The surface our binder covered was a patch of loops, bordered by helices, on the bacterial protein TsaE, which helps make the tRNA modification threonylcarbamoyladenosine. It offered aromatic side chains, an arginine and several acids.

Here is the target: MRKTTSTEATKKLGQTLAPYLHEGDVVVLSGDLGAGKTQFVQGVAAGLGITDDVVSPTFNIVIEYSSGSVPLYHFDLYRLEDASELEDVGYYDLVEGDGVAFLEWGEKFPEELPYGYLDVSITVSDDGSRVVRVHSVGDRARQLLCVWSNDSRSHLVKTSSKLN

And here is the starting nanobody, numbered straight along its chain: EVQLVESGGGLVQTGDSLRLSCAASGSSVSLDDVAWFRQAPGKQRELVARVIGGIYTDYADFAKVRFTISRDTAKQTVYLQMSSLRPEDTAVYYCAVGIGINTYWGQGTQVTVSS

Co-folded model of the target and the binder:
Amino acid sequence: MRKTTSTEATKKLGQTLAPYLHEGDVVVLSGDLGAGKTQFVQGVAAGLGITDDVVSPTFNIVIEYSSGSVPLYHFDLYRLEDASELEDVGYYDLVEGDGVAFLEWGEKFPEELPYGYLDVSITVSDDGSRVVRVHSVGDRARQLLCVWSNDSRSHLVKTSSKLN
Amino acid sequence: EVQLVESGGGLVQTGDSLRLSCAASGSSVSLDDVAWFRQAPGKQRELVARVIGGIYTDYADFAKVRFTISRDTAKQTVYLQMSSLRPEDTAVYYCAVGIGINTYWGQGTQVTVSS
């Protein structure tokens, strides 16, 4: 868990994750509108060397970025009302594909999440700061969280795995 | 099927105000997920303003002070109020409406701001 007090701090946190990401990794992003989910993805994208402007995909549903060291698939599932619509937006093909997938509002369809993923929750505190909580599901995600949380630049305090 | 028709564009002077309208027809929609985009010649289409979930409103940096998105659900219309217009605001302006996984776009309305 970590507290962030600015948009830039949330972006920098995302940037610290980027060196550890591998093909096939999935990150679920939860939190209210305006909590900082897209800013976190912007930070990851910068860390991957993506040169494109990373924008919220609410009207695109998914945006693919290929200019960095690994493809990044940025989903926003906010407007989906039924899990059956996931196929219509290419969800399974991209999530099971050759890049890293970032799923804003991915917690809406918990039974459709892959076997392993990193769960990043961003909540807004009463003072306007954000609390970022991170949990891992599956062996790869546990290893990813371990190396990320040991990076001193992340300022993450170790917490129990969701698998405990 | 939903059809969107933008109107209200035209030729104006630097410093003028202009109100764009986007009328939705074909079906009654909630207008909970709406946006204005713009595209200048030789540039990519960029977000100007949006409303998400009927309550969350967000603006591009260039629009935060000068532009206001609004909606009239009874008239099935989305608006963009633009003030203090500058030559760099010259573009085709498009409205977008999200319904489920589909995004509907209008044909665009030209705004030209002369010095």

Every structure you will hear about was computed, and every verdict on binding came from a prediction, with nothing measured. Swaps always name binder residues, and each variant was built on and compared with the best so far, the working design.

We began with R50F and I52V in CDR2, and T103N in CDR3. R50 had hydrogen-bonded to target S56, and I52 lay against target L33, T58, F59 and Y78. T103 touched target F59 and hydrogen-bonded to its backbone and to R79. This variant gained predicted affinity and became the working design. F50 spread over target S56, T58 and F59, V52 traded L33 for R79, and N103 kept the R79 bond. Binder D33 also formed a salt bridge with R79. Aromatic packing plausibly helped, though the swaps came together.

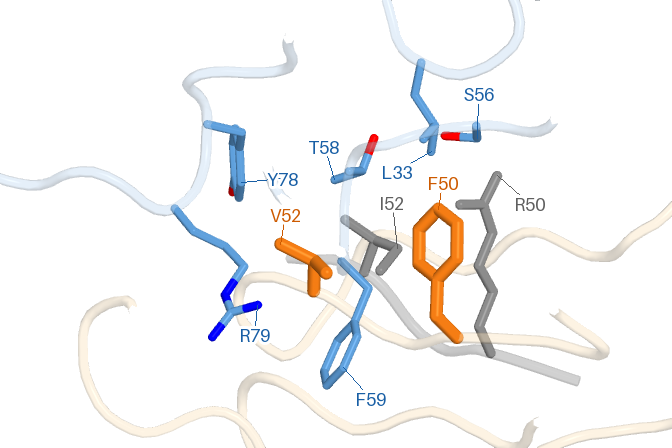
I52V and R50F near target T58, F59 and Y78, with old side chains gray, new ones orange and target residues blue. Only one of the repeated predictions is pictured each time, with dashes for its possible hydrogen bonds; the text goes by what most predictions agree on, which may be fewer bonds.

Next came G98L in CDR3, where the glycine had just grazed target F59 and R79. What it produced was much weaker predicted binding, with no reliable pose. Glycine has no side chain, and there was probably too little room for leucine.

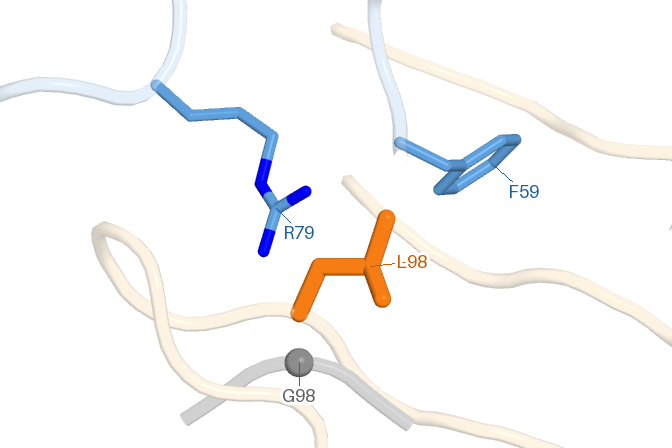
G98L beside target F59 and R79.

D58E in CDR2 and N102H in CDR3 changed residues that only brushed target S56 and R79, respectively. With this pair, the binder ended up binding better in the model, and we kept both. The new side chains remained just as peripheral, so the contacts did not explain the gain.

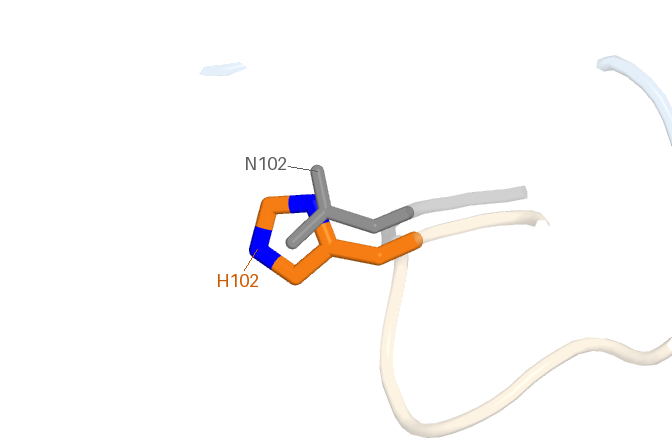
N102H, with no target residue close enough to be drawn.

Then we had D33W, F50Y and G100F. In CDR1, D33 had held the salt bridge to target R79. F50 covered target S56, T58 and F59, and the backbone of G100, in CDR3, bonded to R79. Our calculations indicated that the combination strongly disfavored complex formation. No convincing pose emerged. Losing the acid or adding bulk could have been responsible.

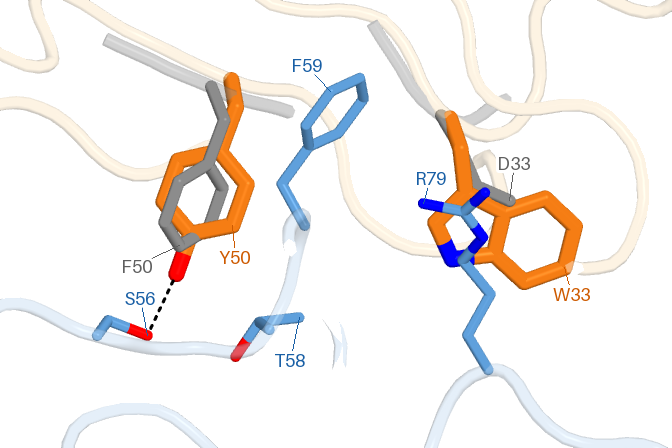
F50Y and D33W near target S56, T58, F59 and R79.

Y56L came with H102N. Y56, in CDR2, had rested on target L33 and G34, while H102 skimmed R79. The variant lost predicted affinity. L56 reached only L33, and N102 stayed marginal. The smaller side chain may have covered that loop less well, but undoing the histidine could also have mattered.

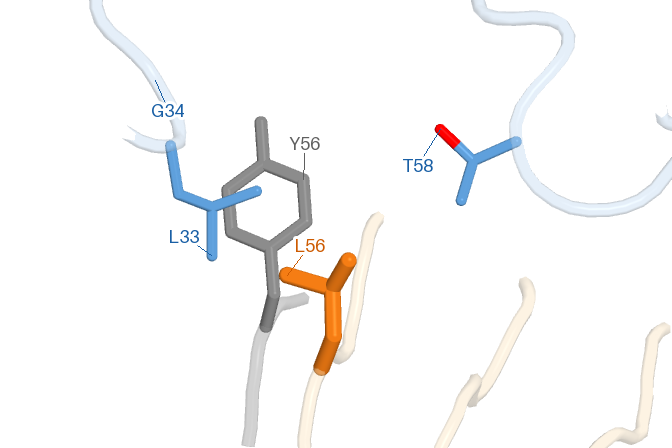
Y56L beside target L33, G34 and T58.

V52Y replaced a valine nestled against target T58, F59 and Y78. The predicted result was far weaker binding. The tyrosine reached target L33 but lost F59, and although binder W105 picked up F59, the salt bridge from binder D33 to R79 disappeared. A ring seemed too large for a space that had accommodated valine and isoleucine.

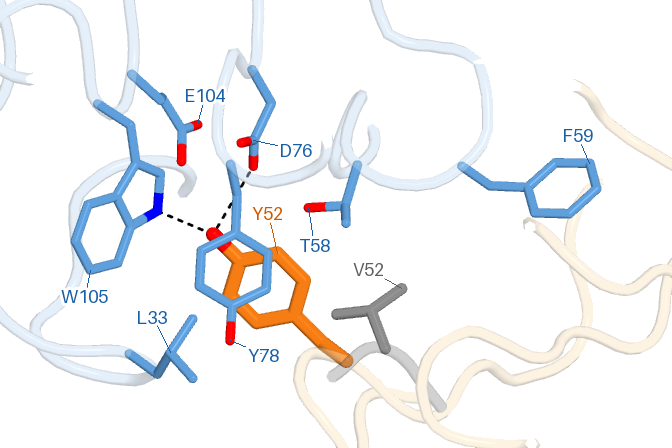
V52Y among target residues including L33, T58, F59 and Y78.

F50R put the original arginine back in place of the ring lying over target S56, T58 and F59. The modelled binder ended up binding much worse, without a dependable pose. This swap stood alone, so phenylalanine mattered in the current background, presumably because a flat, nonpolar face suited that patch better than a flexible charge.

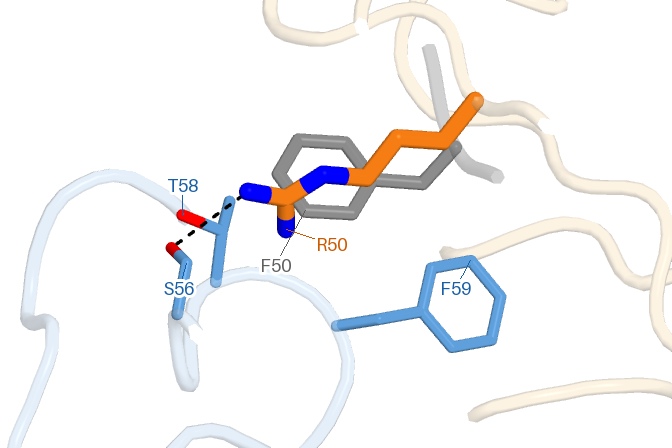
F50R beside target S56, T58 and F59.

V52T, Y56S and N103P arrived together. V52 had packed against target T58, F59 and Y78, and Y56 against L33 and G34. N103 was by now bonding to both R79 and the F59 backbone. The calculations indicated that this set strongly disfavored the complex, and they settled on no pose. Less nonpolar surface and proline's inability to donate hydrogen bonds were both candidate causes.

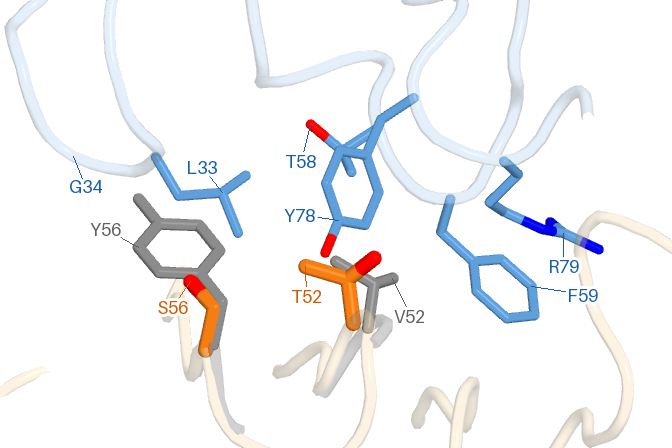
V52T and Y56S, laid onto the earlier design's pose, near target L33, G34, T58, F59 and Y78.

Now consider F50I, G53P and G100A. F50 had covered target S56, T58 and F59, G53 in CDR2 lightly touched Y78, and the G100 backbone bonded to R79. This variant lost a great deal of predicted affinity, and its placement was uncertain. Removing the ring or stiffening the loops might each have done it.

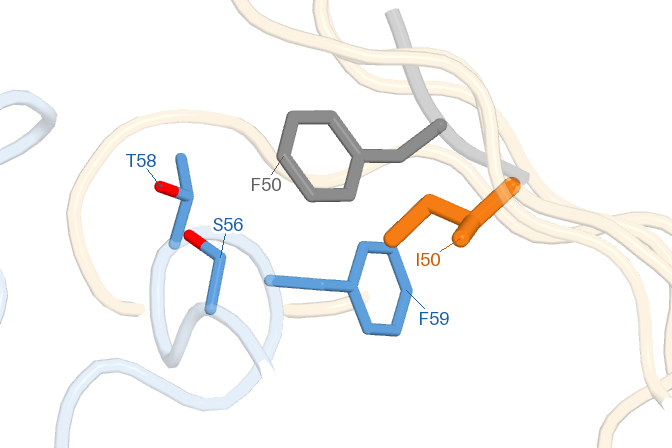
F50I beside target S56, T58 and F59.

D33T, A35E and G98Q altered the acid paired with target R79, an alanine against F59, and the glycine skirting both. What they produced was far weaker computed binding and no trustworthy pose. Together they removed a salt bridge and put larger polar groups beside an aromatic ring, and we could not separate those effects.

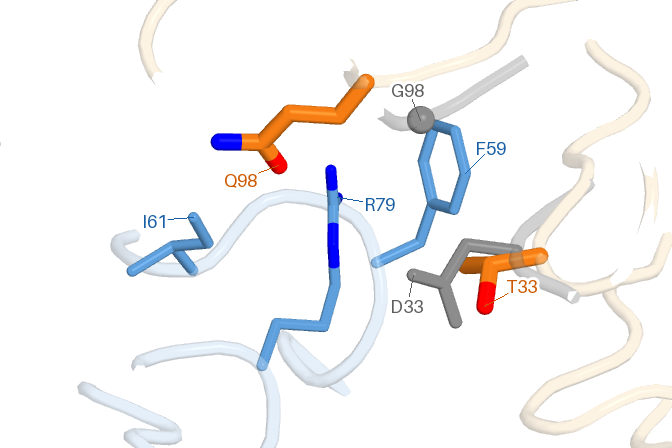
D33T and G98Q, laid onto the earlier design's pose, near target F59, I61 and R79.

As for E58V and N103T, the glutamate had hardly touched target S56, whereas the asparagine bonded to R79 and the F59 backbone. The binder ended up binding worse in the prediction. V58 made no lasting contact, and T103 still touched F59 but made neither bond. That loss was the likelier cause, although threonine had managed those bonds in the starting design.

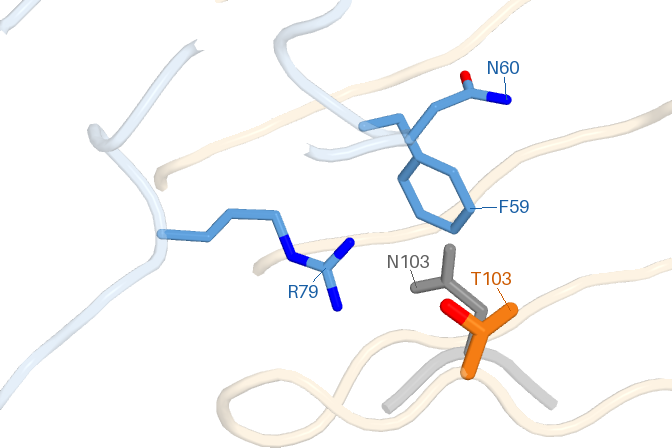
N103T beside target F59, N60 and R79.

G98Y returned us to the glycine at the edge of target F59 and R79. Our calculations indicated that it heavily disfavored complex formation, leaving no credible pose. As with leucine, crowding was a reasonable inference, though the loop may also have needed glycine's flexibility.

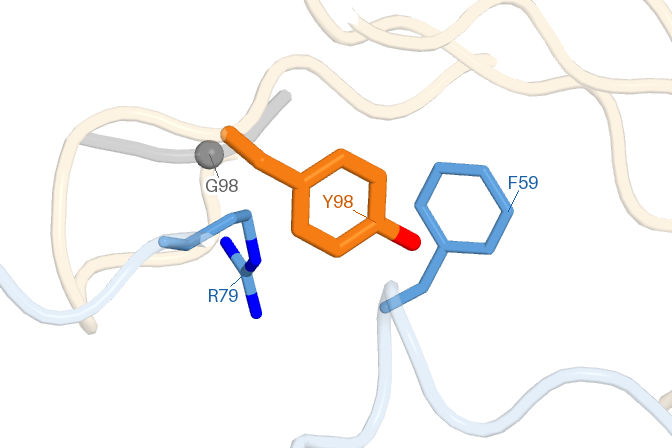
G98Y beside target F59 and R79.

Y56S and N103P then appeared with V52 left in place. They replaced the ring on target L33 and G34 and the amide bonded to F59 and R79. The variant's predicted affinity fell sharply, again with no reliable pose. So this pair did severe damage even without V52T, though we could not apportion it between them.

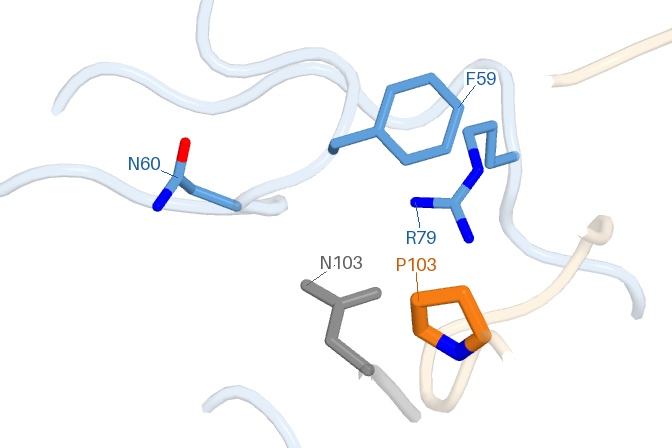
N103P beside target F59, N60 and R79.

G100R changed a glycine that had held target R79 through its backbone. What it produced was tighter predicted binding, and it joined the working design. The backbone bond survived, the arginine formed salt bridges with target E81 and E85, and binder F37 gained contact with N60. A long, positive side chain apparently suited this acidic edge. It also showed that glycine was not required here, despite the earlier sets containing G100F and G100A.

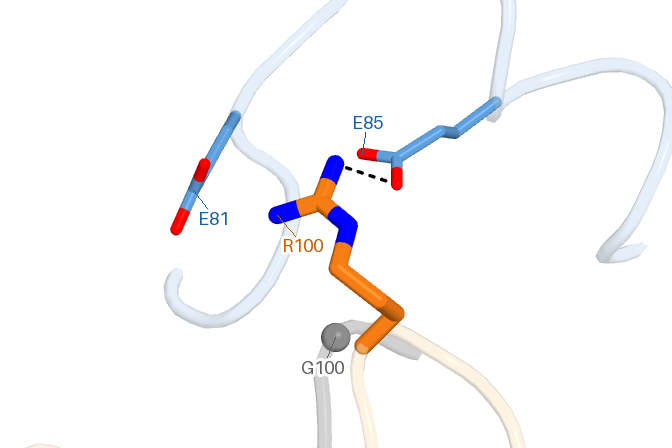
G100R beside target E81 and E85.

G98A and N103R followed, at the glycine grazing target F59 and R79 and the asparagine bonded to both. Here the binder ended up with worse modelled binding. A98 packed against F59, and R103 touched F59 and bonded to target N60 instead of its former partners. Binder V52 also lost Y78. Alanine at least permitted a pose, and the cost may have come from that methyl group or from the lost bonds.

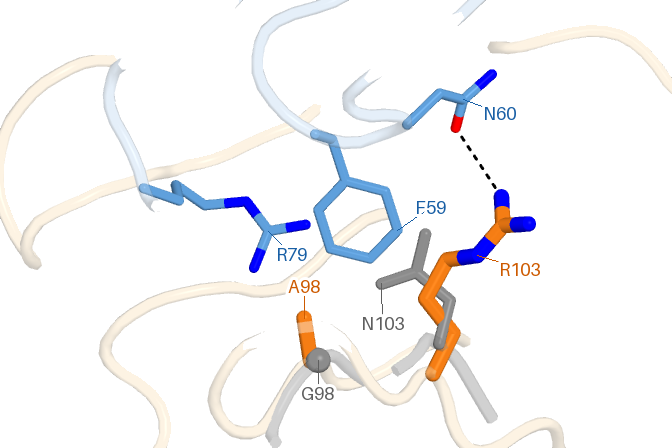
N103R and G98A near target F59, N60 and R79.

D33Q neutralized the aspartate that lay against target F59 and R79 and paired with the arginine's charge. The calculations indicated that it disfavored the complex. Q33 still touched R79, but the salt bridge and the F59 contact were gone, and binder V52 slipped off R79. This single swap suggested that the negative charge was doing useful work.

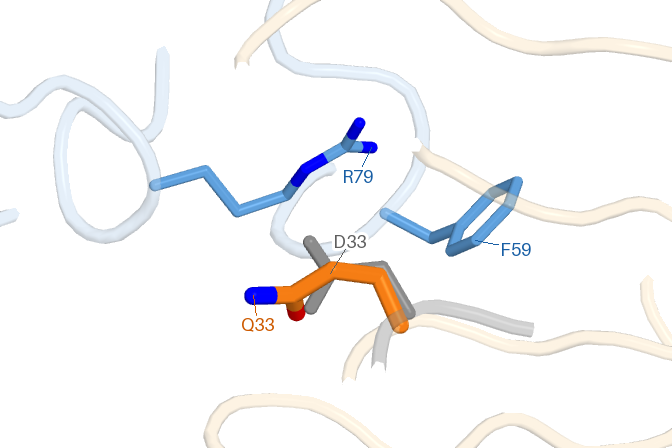
D33Q beside target F59 and R79.

Y56W came with V97A. The tyrosine had been resting on target L33, and the valine, in CDR3, only brushed F59. This variant lost much of its predicted affinity and had no convincing pose. Tryptophan may have been too bulky, or the valine may have been supporting its loop.

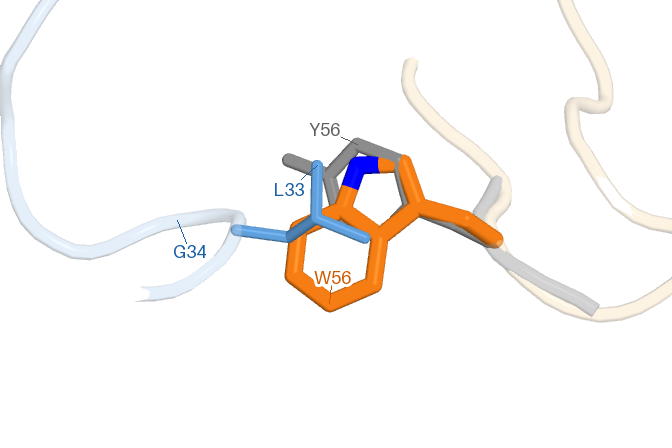
Y56W, laid onto the earlier design's pose, near target L33 and G34.

G53K put a lysine where the glycine now had no steady contact with the target. The outcome was tighter computed binding, and we kept it. K53 lay along target Y78 and R79 and hydrogen-bonded to the Y78 backbone. Those additions seemingly outweighed the nearby positive charge of target K108 and the loss of some contacts elsewhere, including the salt bridge from binder R100 to E81.

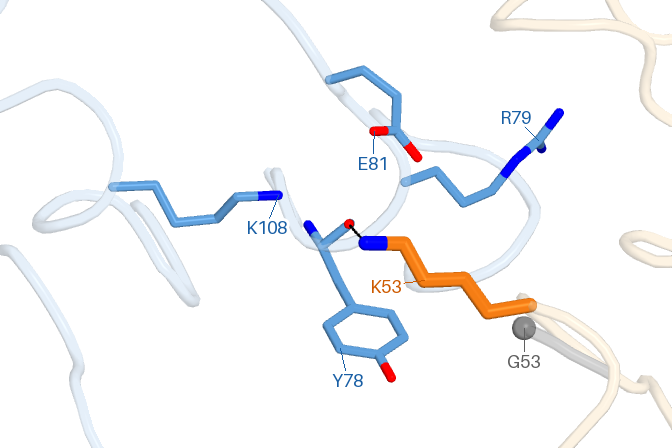
G53K among target Y78, R79, E81 and K108.

That variant was the best overall, carrying R50F, I52V, G53K, D58E, G100R, N102H and T103N. It was predicted to bind far better than the start, with a confidently modelled interface.

Here is its sequence: EVQLVESGGGLVQTGDSLRLSCAASGSSVSLDDVAWFRQAPGKQRELVAFVVKGIYTEYADFAKVRFTISRDTAKQTVYLQMSSLRPEDTAVYYCAVGIRIHNYWGQGTQVTVSS

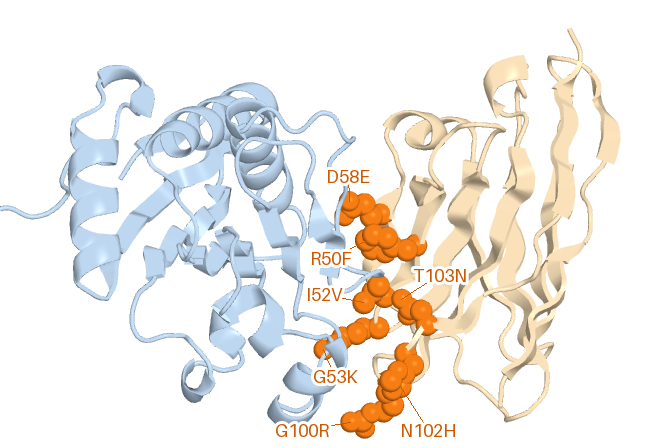
The whole final complex, with the target pale blue, the binder pale orange and side chains that differ from the start as orange spheres.

So what did this target want? The predictions favored a binder organized around target F59 and R79. Around F59, that meant phenylalanine at binder position 50 and a compact nonpolar residue such as valine at 52, with A35, F37 and A96 completing the packing. For R79, it meant an acid at binder 33, a backbone hydrogen bond from 100, and asparagine at 103, which also held the F59 backbone.

Toward the edges, the predictions favored long, positive side chains: arginine at binder 100 facing target E85, and lysine at 53 reaching the Y78 backbone. Binder I101 covered target I61, L80 and V89 but was never varied, and Y56, on target L33, was only ever changed alongside other swaps, always at a predicted cost.

The clearest things to avoid in the binder were bulk at 98, tyrosine at 52, arginine at 50 and a neutral residue at 33. Proline at 53 or 103 also deserved caution, though we saw it only in combinations.